A lysine with glutamates for neighbours is the most distinctive residue of this site on a DUF6266 family protein from Marinifilaceae. Around it lie strands and loops that mix charged side chains with exposed nonpolar ones. The binder is a nanobody, numbered sequentially along its chain rather than by an antibody scheme. All structures and outcomes here are computed, so every statement about binding is a prediction and none is a measurement.

Target sequence: MTKLSKSLLRDMMDEVIISHRNGKPYLKRRPKKVNNPKTEQQTSQRGKFKAASTFVSRNLNELIRPYWNPEAKRQGMTGQNLFCKTNTQAFDADGNADFDKLKLVVGNLDGLADFQIEKKDDNTFCFSWKNKAKGNKAKEACLLKIFGLDELLHAEEIPCIATRKEESFTTKIEIESYTCLYLFFWCEDLALASEANRLNFENVVS

Starting nanobody: QVQLVESGGGLVQAGGSLRLSCAASGSIAGASMLGWYRQAPGKQRELVAAIYSNGRIIYADSVKGRFTLSRDNAKNTVYLQMNSLKPEDTAVYYCNVRIGGDYWGQGTQVTVSS

Here is the predicted structure of the unmutated complex.
């Protein structure tokens, strides 16, 4: 073993070990430790952000442009950036969403108070709520918005022309297409949403 | 603000066909949903057909297999081909475009005689 070889490797890599192959000695780098928790955390966070960004691209016209862009503009950012800021931690690195954390929309309008759902017959659903508050957060002309989220996390709007004033809306929904529904109010004049009520079909369908 | 103008309505005998057109005054390329609703006398307005931004189309059960929705973004136009018309299809047909807000046309009358 030469002093030069040891010194050079220590200056560059800190350690060298002697190994053998076919009976000949060779210098090689000492194996480095694996399992760097900081690197694993950084990789996991990038995976979550990628999952959130994929959701944005998938739902650009359905959710981001109509509901996130106006709120983001008030905060001086893009709808994509506001969605990711709000929701990255709702995704895991594999692209699965934690629906208890996922905010489909953001807003401070009053939502559906005393929300009820009744399944009537084959795929016909009646949604009802109560108009308890008055003022700008509870304007009767606010539109009811209903979105179904499928298993690929693509949001589809369920056609609805109801307003807060009507306190009910009945429609057919092909529930097999969706894993859950989201309902919220949208005030067109103010470009403001309520928080969404999430409905899992496990509680209302057989 | 987008203005929508429907055309192509009229009187037709049962079993006949009509093609509705909806011309938009501005771009509809960014719309989240486009389609047609109808309102018969004494009834609430109901969905007929809608197309999402990803190209998926939905139809009311009463019109599936008879009506075909299409769009032409270059012409800012939405079409509804209505075949095998029935008296129950008699209504005012409204074009609807959802692009940041809800925009509606003034409607075109379709009357199907028996």

The lysine is target Lys145, and the nanobody's CDR3 meets it alongside target Glu157 and Glu188. CDR1 and CDR2 face target Asn61, Glu62 and the stretch from Glu156 to Pro159, while framework side chains cover target Ile161. Each design edits the running best, initially the starting nanobody.

## Design 1: Asp102Glu

Asp102 in CDR3 forms a salt bridge with target Lys145 and a backbone hydrogen bond to target Glu188, whose negative charge lies close to its own. Lengthening it to glutamate is predicted to be harmful. The variant has no reliable placement on the target. Since the charge is unchanged, the extra reach may suit this version of the loop poorly.

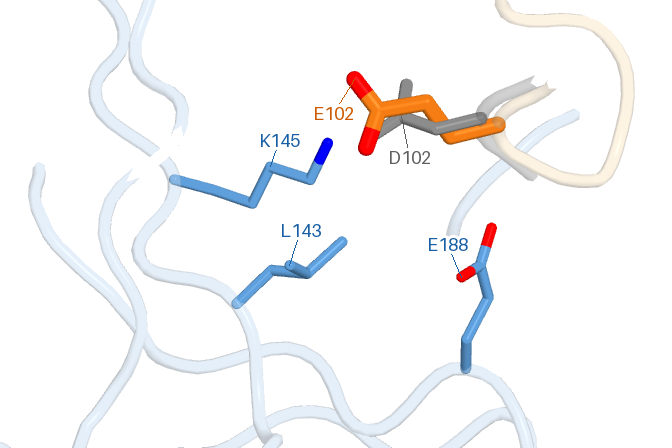
Asp102Glu, overlaid on the earlier pose, near target Leu143, Lys145 and Glu188, with the old side chain gray, the new one orange and target residues blue. Here and below, any dashes link polar atoms that lie close in one sampled model; the text follows the consensus of the predictions, so the two can differ.

## Design 2: Gly101Tyr

Gly101 in CDR3 only grazes target Glu188. With tyrosine here, the nanobody is predicted to bind better, and this becomes the running best. The ring rests against Glu188, probably supplying contact surface that glycine lacks.

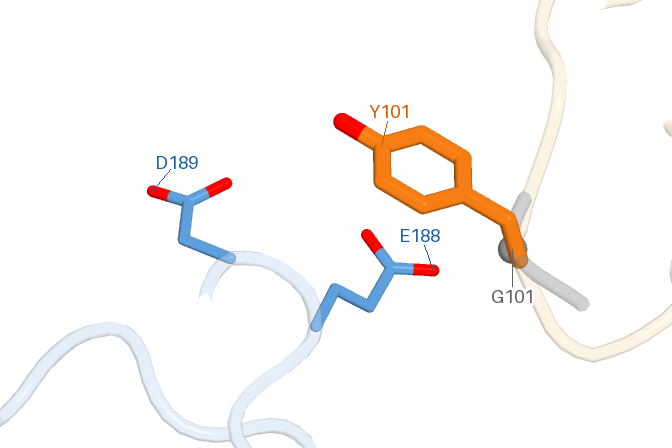
Gly101Tyr beside target Glu188 and Asp189.

## Design 3: Asp102Gln

Glutamine replaces the CDR3 aspartate that pairs with target Lys145. The edit is predicted to be very harmful, and no dependable pose emerges. A neutral amide can hydrogen-bond but cannot form a salt bridge, which suggests that the charge matters.

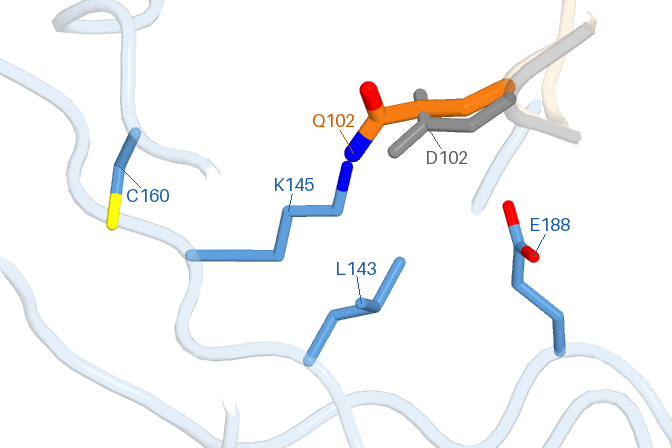
Asp102Gln, overlaid on the earlier pose, near target Leu143, Lys145, Cys160 and Glu188.

## Design 4: Ser32Asp, Ser53Asn, Tyr101Trp, Asp102Ile

Ser32 in CDR1 lies against target Asn61 and Glu62, and Ser53 in CDR2 hydrogen-bonds to that glutamate. Tyr101 and Asp102 engage target Glu188 and Lys145. The combination is predicted to bind far worse, and its placement is uncertain. Isoleucine cannot pair with Lys145, and Asp32 may repel Glu62, but neither effect is isolated.

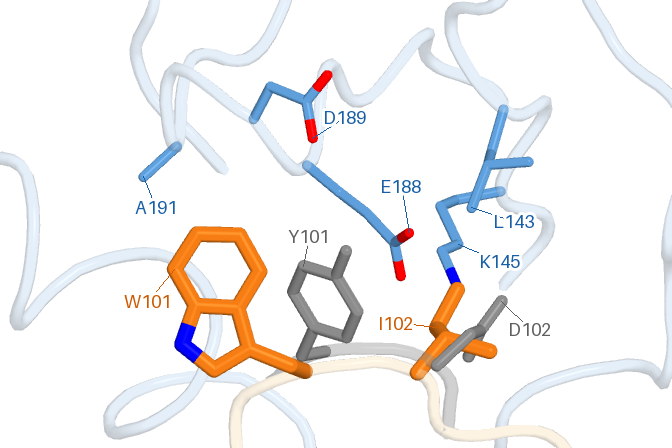
Tyr101Trp and Asp102Ile, overlaid on the earlier pose, near target Lys145, Glu188 and Asp189.

## Design 5: Ala29Tyr, Gly30Thr, Ser32Thr, Tyr101Lys

In CDR1, Ala29 and Gly30 brush target Asn61, Gly30 also skims target Arg65, and Ser32 meets target Asn61 and Glu62. Tyr101 rests on target Glu188. Together the edits are predicted to be very harmful, leaving no trustworthy pose. Larger side chains may crowd CDR1, though losing the tyrosine could also contribute.

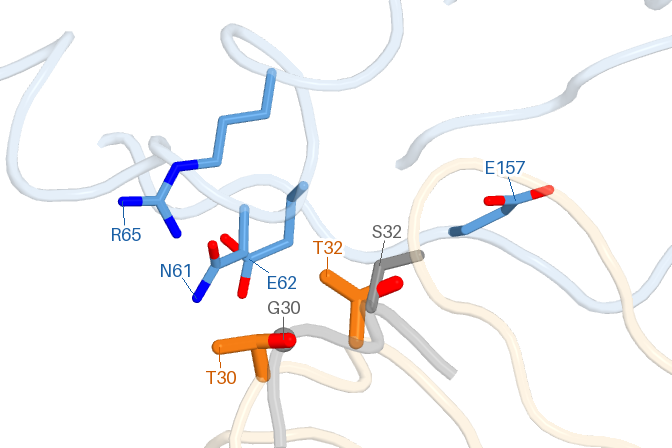
Ser32Thr and Gly30Thr near target Asn61, Glu62, Arg65 and Glu157.

## Design 6: Arg98Trp

Arg98 in CDR3 lies along target Glu157, forms a salt bridge with it and hydrogen-bonds to the backbone of target Cys160, despite the like charge of target Lys145 nearby. Tryptophan is predicted to bind far worse. The model cannot settle on a pose, plausibly because a bulky neutral ring cannot reproduce arginine's polar links.

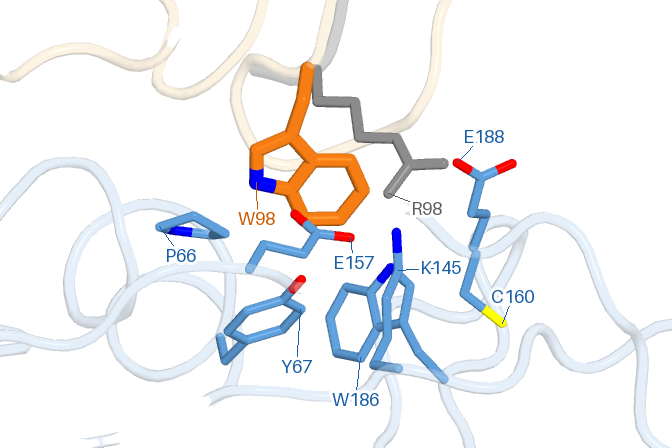
Arg98Trp, overlaid on the earlier pose, among target residues including Lys145, Glu157 and Cys160.

## Design 7: Ser32Asp, Tyr52Leu, Gly100Ser, Asp102Glu

Tyr52 in CDR2 covers target Glu156 and Glu157 and hydrogen-bonds to the latter's backbone. Gly100 in CDR3 skims target Pro66 and Trp186, while Ser32 and Asp102 adjoin target Glu62 and Lys145, respectively. This set is predicted to be very harmful and yields no reliable complex. Leucine lacks tyrosine's ring and hydroxyl, a possible cost that cannot be separated from the others.

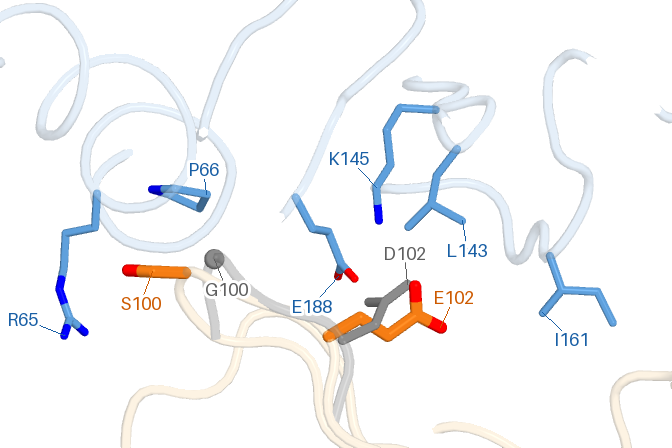
Asp102Glu and Gly100Ser, overlaid on the earlier pose, near target Pro66, Lys145 and Glu188.

## Design 8: Gly30Asp

Gly30 in CDR1 makes only glancing contact with target Asn61 and Arg65. Aspartate is predicted to be harmless, though no improvement, and is not kept. It gains a salt bridge to Arg65 and a backbone hydrogen bond to Asn61, while binder Arg56 loses a salt bridge to target Glu174. These changes may offset each other.

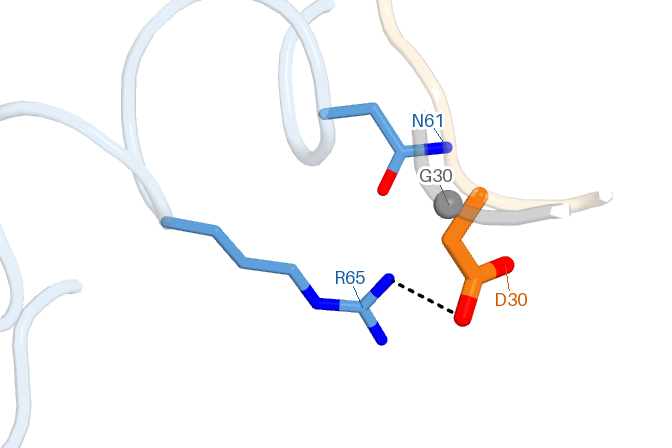
Gly30Asp beside target Asn61 and Arg65.

## Design 9: Ser53Tyr, Arg56Leu, Tyr101Lys, Asp102Glu

In CDR2, Ser53 hydrogen-bonds to target Glu62, and Arg56 pairs with target Glu156 and Glu174. Tyr101 and Asp102 hold their CDR3 contacts with target Glu188 and Lys145. The variant is predicted to bind far worse, with no credible docking. Removing a positive charge from an acidic patch is one plausible cause among several.

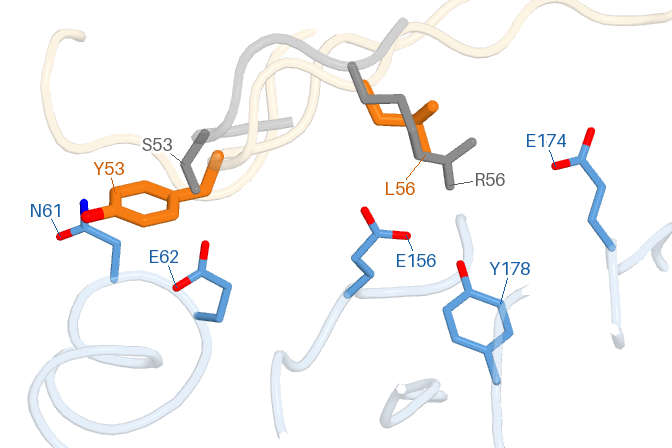
Arg56Leu and Ser53Tyr, overlaid on the earlier pose, near target Glu62, Glu156 and Glu174.

## Design 10: Arg56Asn, Ile99Leu, Gly100Asp, Tyr101Phe

Arg56 bridges to target Glu156 and Glu174. In CDR3, Ile99 has no lasting target contact, Gly100 brushes target Pro66 and Trp186, and Tyr101 leans on target Glu188. Changing them together is predicted to be very harmful, and the pose becomes uncertain. Asparagine forfeits the salt bridges, and replacing glycine may constrain the loop, but the cause is unresolved.

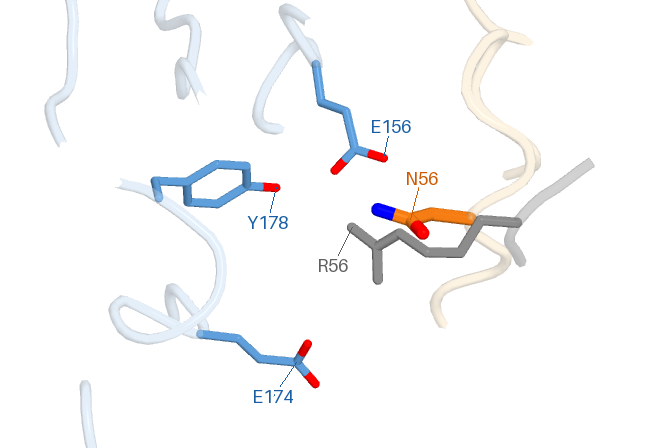
Arg56Asn, overlaid on the earlier pose, near target Glu156, Glu174 and Tyr178.

## Design 11: Ile99Arg

Ile99 sits in CDR3 without consistently touching the target. Arginine is predicted to be helpful, and it joins Tyr101 in the running best. Arg99 makes no steady contact either, and binder Arg56 loses its salt bridge to target Glu174, so the contacts do not explain the gain.

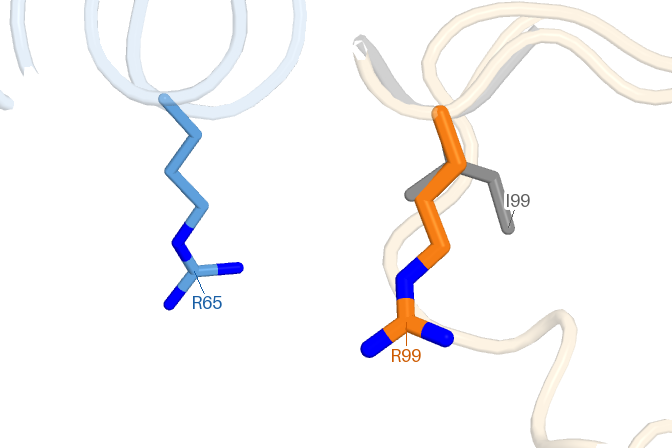
Ile99Arg with target Arg65.

## Design 12: Gly30Lys, Arg56Ser, Ile58Leu, Gly100Val

Gly30 grazes target Asn61, Arg56 pairs with target Glu156, and Ile58 in CDR2 rests on target Pro159. Gly100 now makes a backbone hydrogen bond to target Trp186. The design is predicted to bind far worse and has no dependable placement. The lost salt bridge or a branched valine in place of glycine could be responsible, but neither is tested alone.

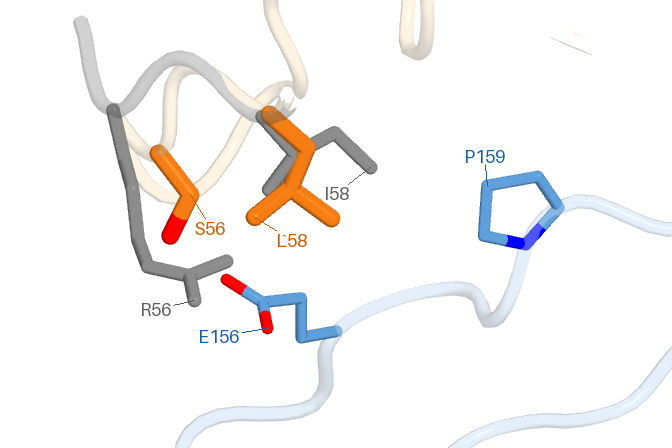
Ile58Leu and Arg56Ser, overlaid on the earlier pose, near target Glu156 and Pro159.

## Design 13: Gly30Ser

Gly30 lies at the rim of the interface, just reaching target Asn61. The edit is predicted to be harmless but brings no gain, so glycine stays. Serine lightly touches target Asn61 and Arg65. As with aspartate, there seems to be room here and little to win.

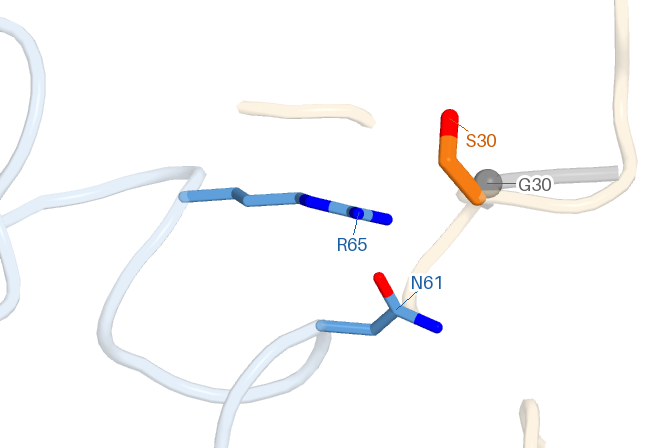
Gly30Ser beside target Asn61 and Arg65.

## Design 14: Tyr101Asp

Tyr101 lays its ring against target Glu188. On its own, the switch to aspartate is predicted to be very harmful, and no reliable pose is found. In this loop setting, giving up the ring while bringing another acid near Glu188 probably goes uncompensated.

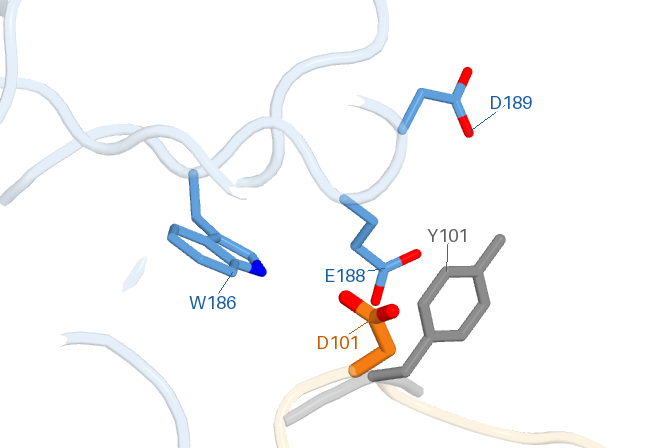
Tyr101Asp, overlaid on the earlier pose, near target Trp186, Glu188 and Asp189.

## Design 15: Asp102Glu

This edit returns, now alongside Arg99 and Tyr101, with Asp102 still linked to target Lys145 and Glu188. It is predicted to bind worse than the running best. Glu102 keeps both links and reaches target Leu143, and binder Tyr101 gains a hydrogen bond to the Glu188 backbone. However, the new carboxylate lies near target Glu157, and that repulsion may outweigh the gains here.

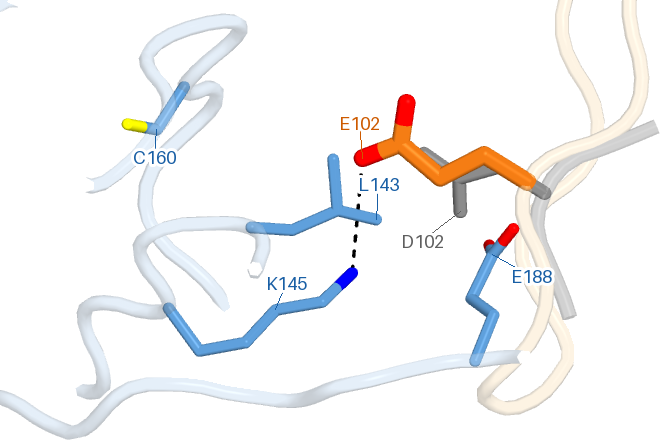
Asp102Glu near target Leu143, Lys145, Cys160 and Glu188.

## Design 16: Ala31Thr, Met33Arg, Arg56Lys, Tyr101Asn

In CDR1, Ala31 skims target Asn61, and Met33 lies across target Glu157 and Pro159. Arg56 pairs with target Glu156, and Tyr101 contacts target Glu188. These edits are predicted to be very harmful as a group, leaving the complex poorly defined. Lysine preserves the charge at position 56, but arginine may be a poor substitute for methionine against proline. No single cause is established.

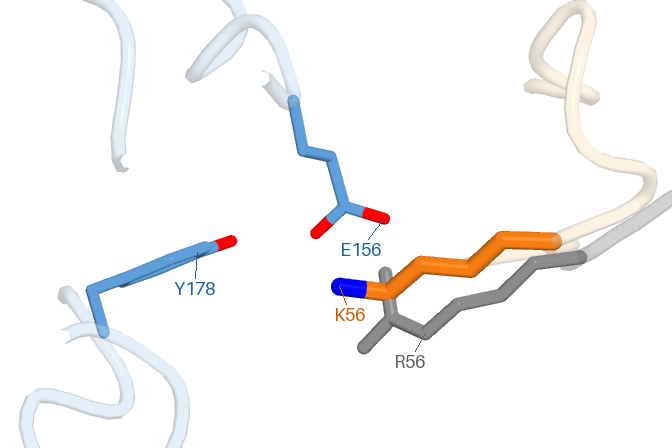
Arg56Lys, overlaid on the earlier pose, near target Glu156 and Tyr178.

## Design 17: Leu34Ala, Asn54Ser, Tyr101Asp, Asp102Glu

Leu34 in CDR1 has no steady target contact, and Asn54 in CDR2 only brushes target His154. Tyr101 rests on target Glu188, and Asp102 pairs with target Lys145. The combination is predicted to bind far better and becomes the running best.

Asp101 hydrogen-bonds to target Trp186 and lies against target Glu188 despite their like charges. Glu102 makes the same contacts as in design 15, while Ala34 and Ser54 make no lasting ones. Binder Ser32 gains a hydrogen bond to target Glu157, and the binder Gly100 backbone gains one to Lys145. Binder Arg45, Arg56 and Arg98 lose close packing against target Ile161, Glu156 and Glu157, respectively, though the latter two keep their salt bridges.

Both CDR3 edits are predicted to be harmful singly, so context matters. They may accommodate each other, or the edits at 34 and 54 may let the loops settle differently. No one edit can take the credit.

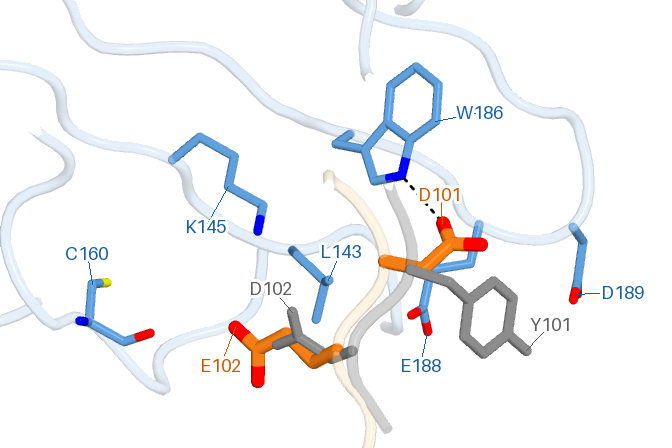
Asp102Glu and Tyr101Asp among target residues including Leu143, Lys145, Trp186 and Glu188.

## Design 18: Glu102Lys

Glu102 touches target Leu143, pairs with target Lys145 and hydrogen-bonds through its backbone to target Glu188. Reversing its charge is predicted to be very harmful. The nanobody adopts a different pose, in which Lys102 has no steady target contact. Repulsion from Lys145 in place of attraction is the likely reason.

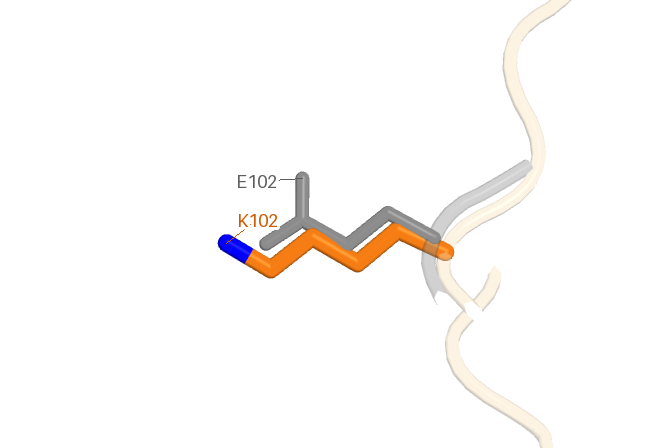
Glu102Lys, with the old binder laid onto the new pose and no target residue close enough to draw.

## What the predictions favor

Design 17 is the overall best, with a confidently modelled interface and far better predicted binding than the start. Relative to the starting nanobody it carries Leu34Ala, Asn54Ser, Ile99Arg, Gly101Asp and Asp102Glu.

Final nanobody: QVQLVESGGGLVQAGGSLRLSCAASGSIAGASMAGWYRQAPGKQRELVAAIYSSGRIIYADSVKGRFTLSRDNAKNTVYLQMNSLKPEDTAVYYCNVRRGDEYWGQGTQVTVSS

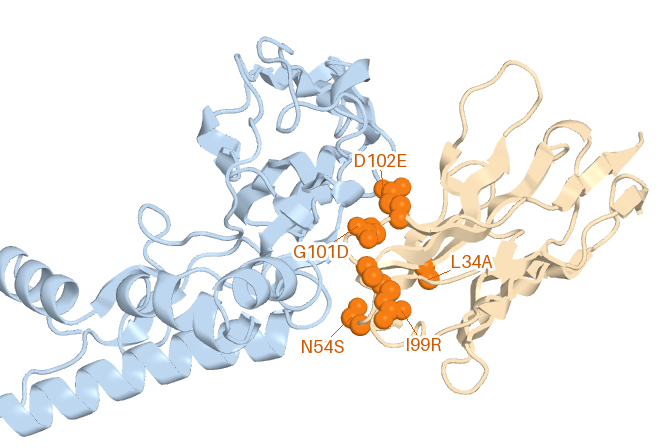
The final complex, with the target pale blue, the binder pale orange and side chains that differ from the start as orange spheres.

The predictions favor complementary charges in CDR3: an acid at binder position 102 for target Lys145, and arginine at 98 for target Glu157 and the Cys160 backbone. With Asp102, tyrosine is preferred at 101. The Asp101 and Glu102 pair is favored only as tested, together with Ala34 and Ser54. Arg99 is favored for reasons the contacts leave open, while position 30 tolerates aspartate or serine without benefit.

The rest of the modelled interface is nonpolar in part, with binder Met33, Leu47 and Ile58 around target Pro159, and binder Tyr37 and Trp104 on target Ile161. Binder Ser32, Tyr52, Ser53 and Arg56 offer hydroxyls or a positive charge to target Glu62, Glu156 and Glu157. Binder Gly100 meets target Lys145 through its backbone, and binder Asp61 pairs with target Lys172. None of these positions is tested singly, so keeping them is the cautious choice.

The predictions argue against a neutral or positive side chain at 102, tryptophan at 98, and introducing Asp101 or Glu102 alone.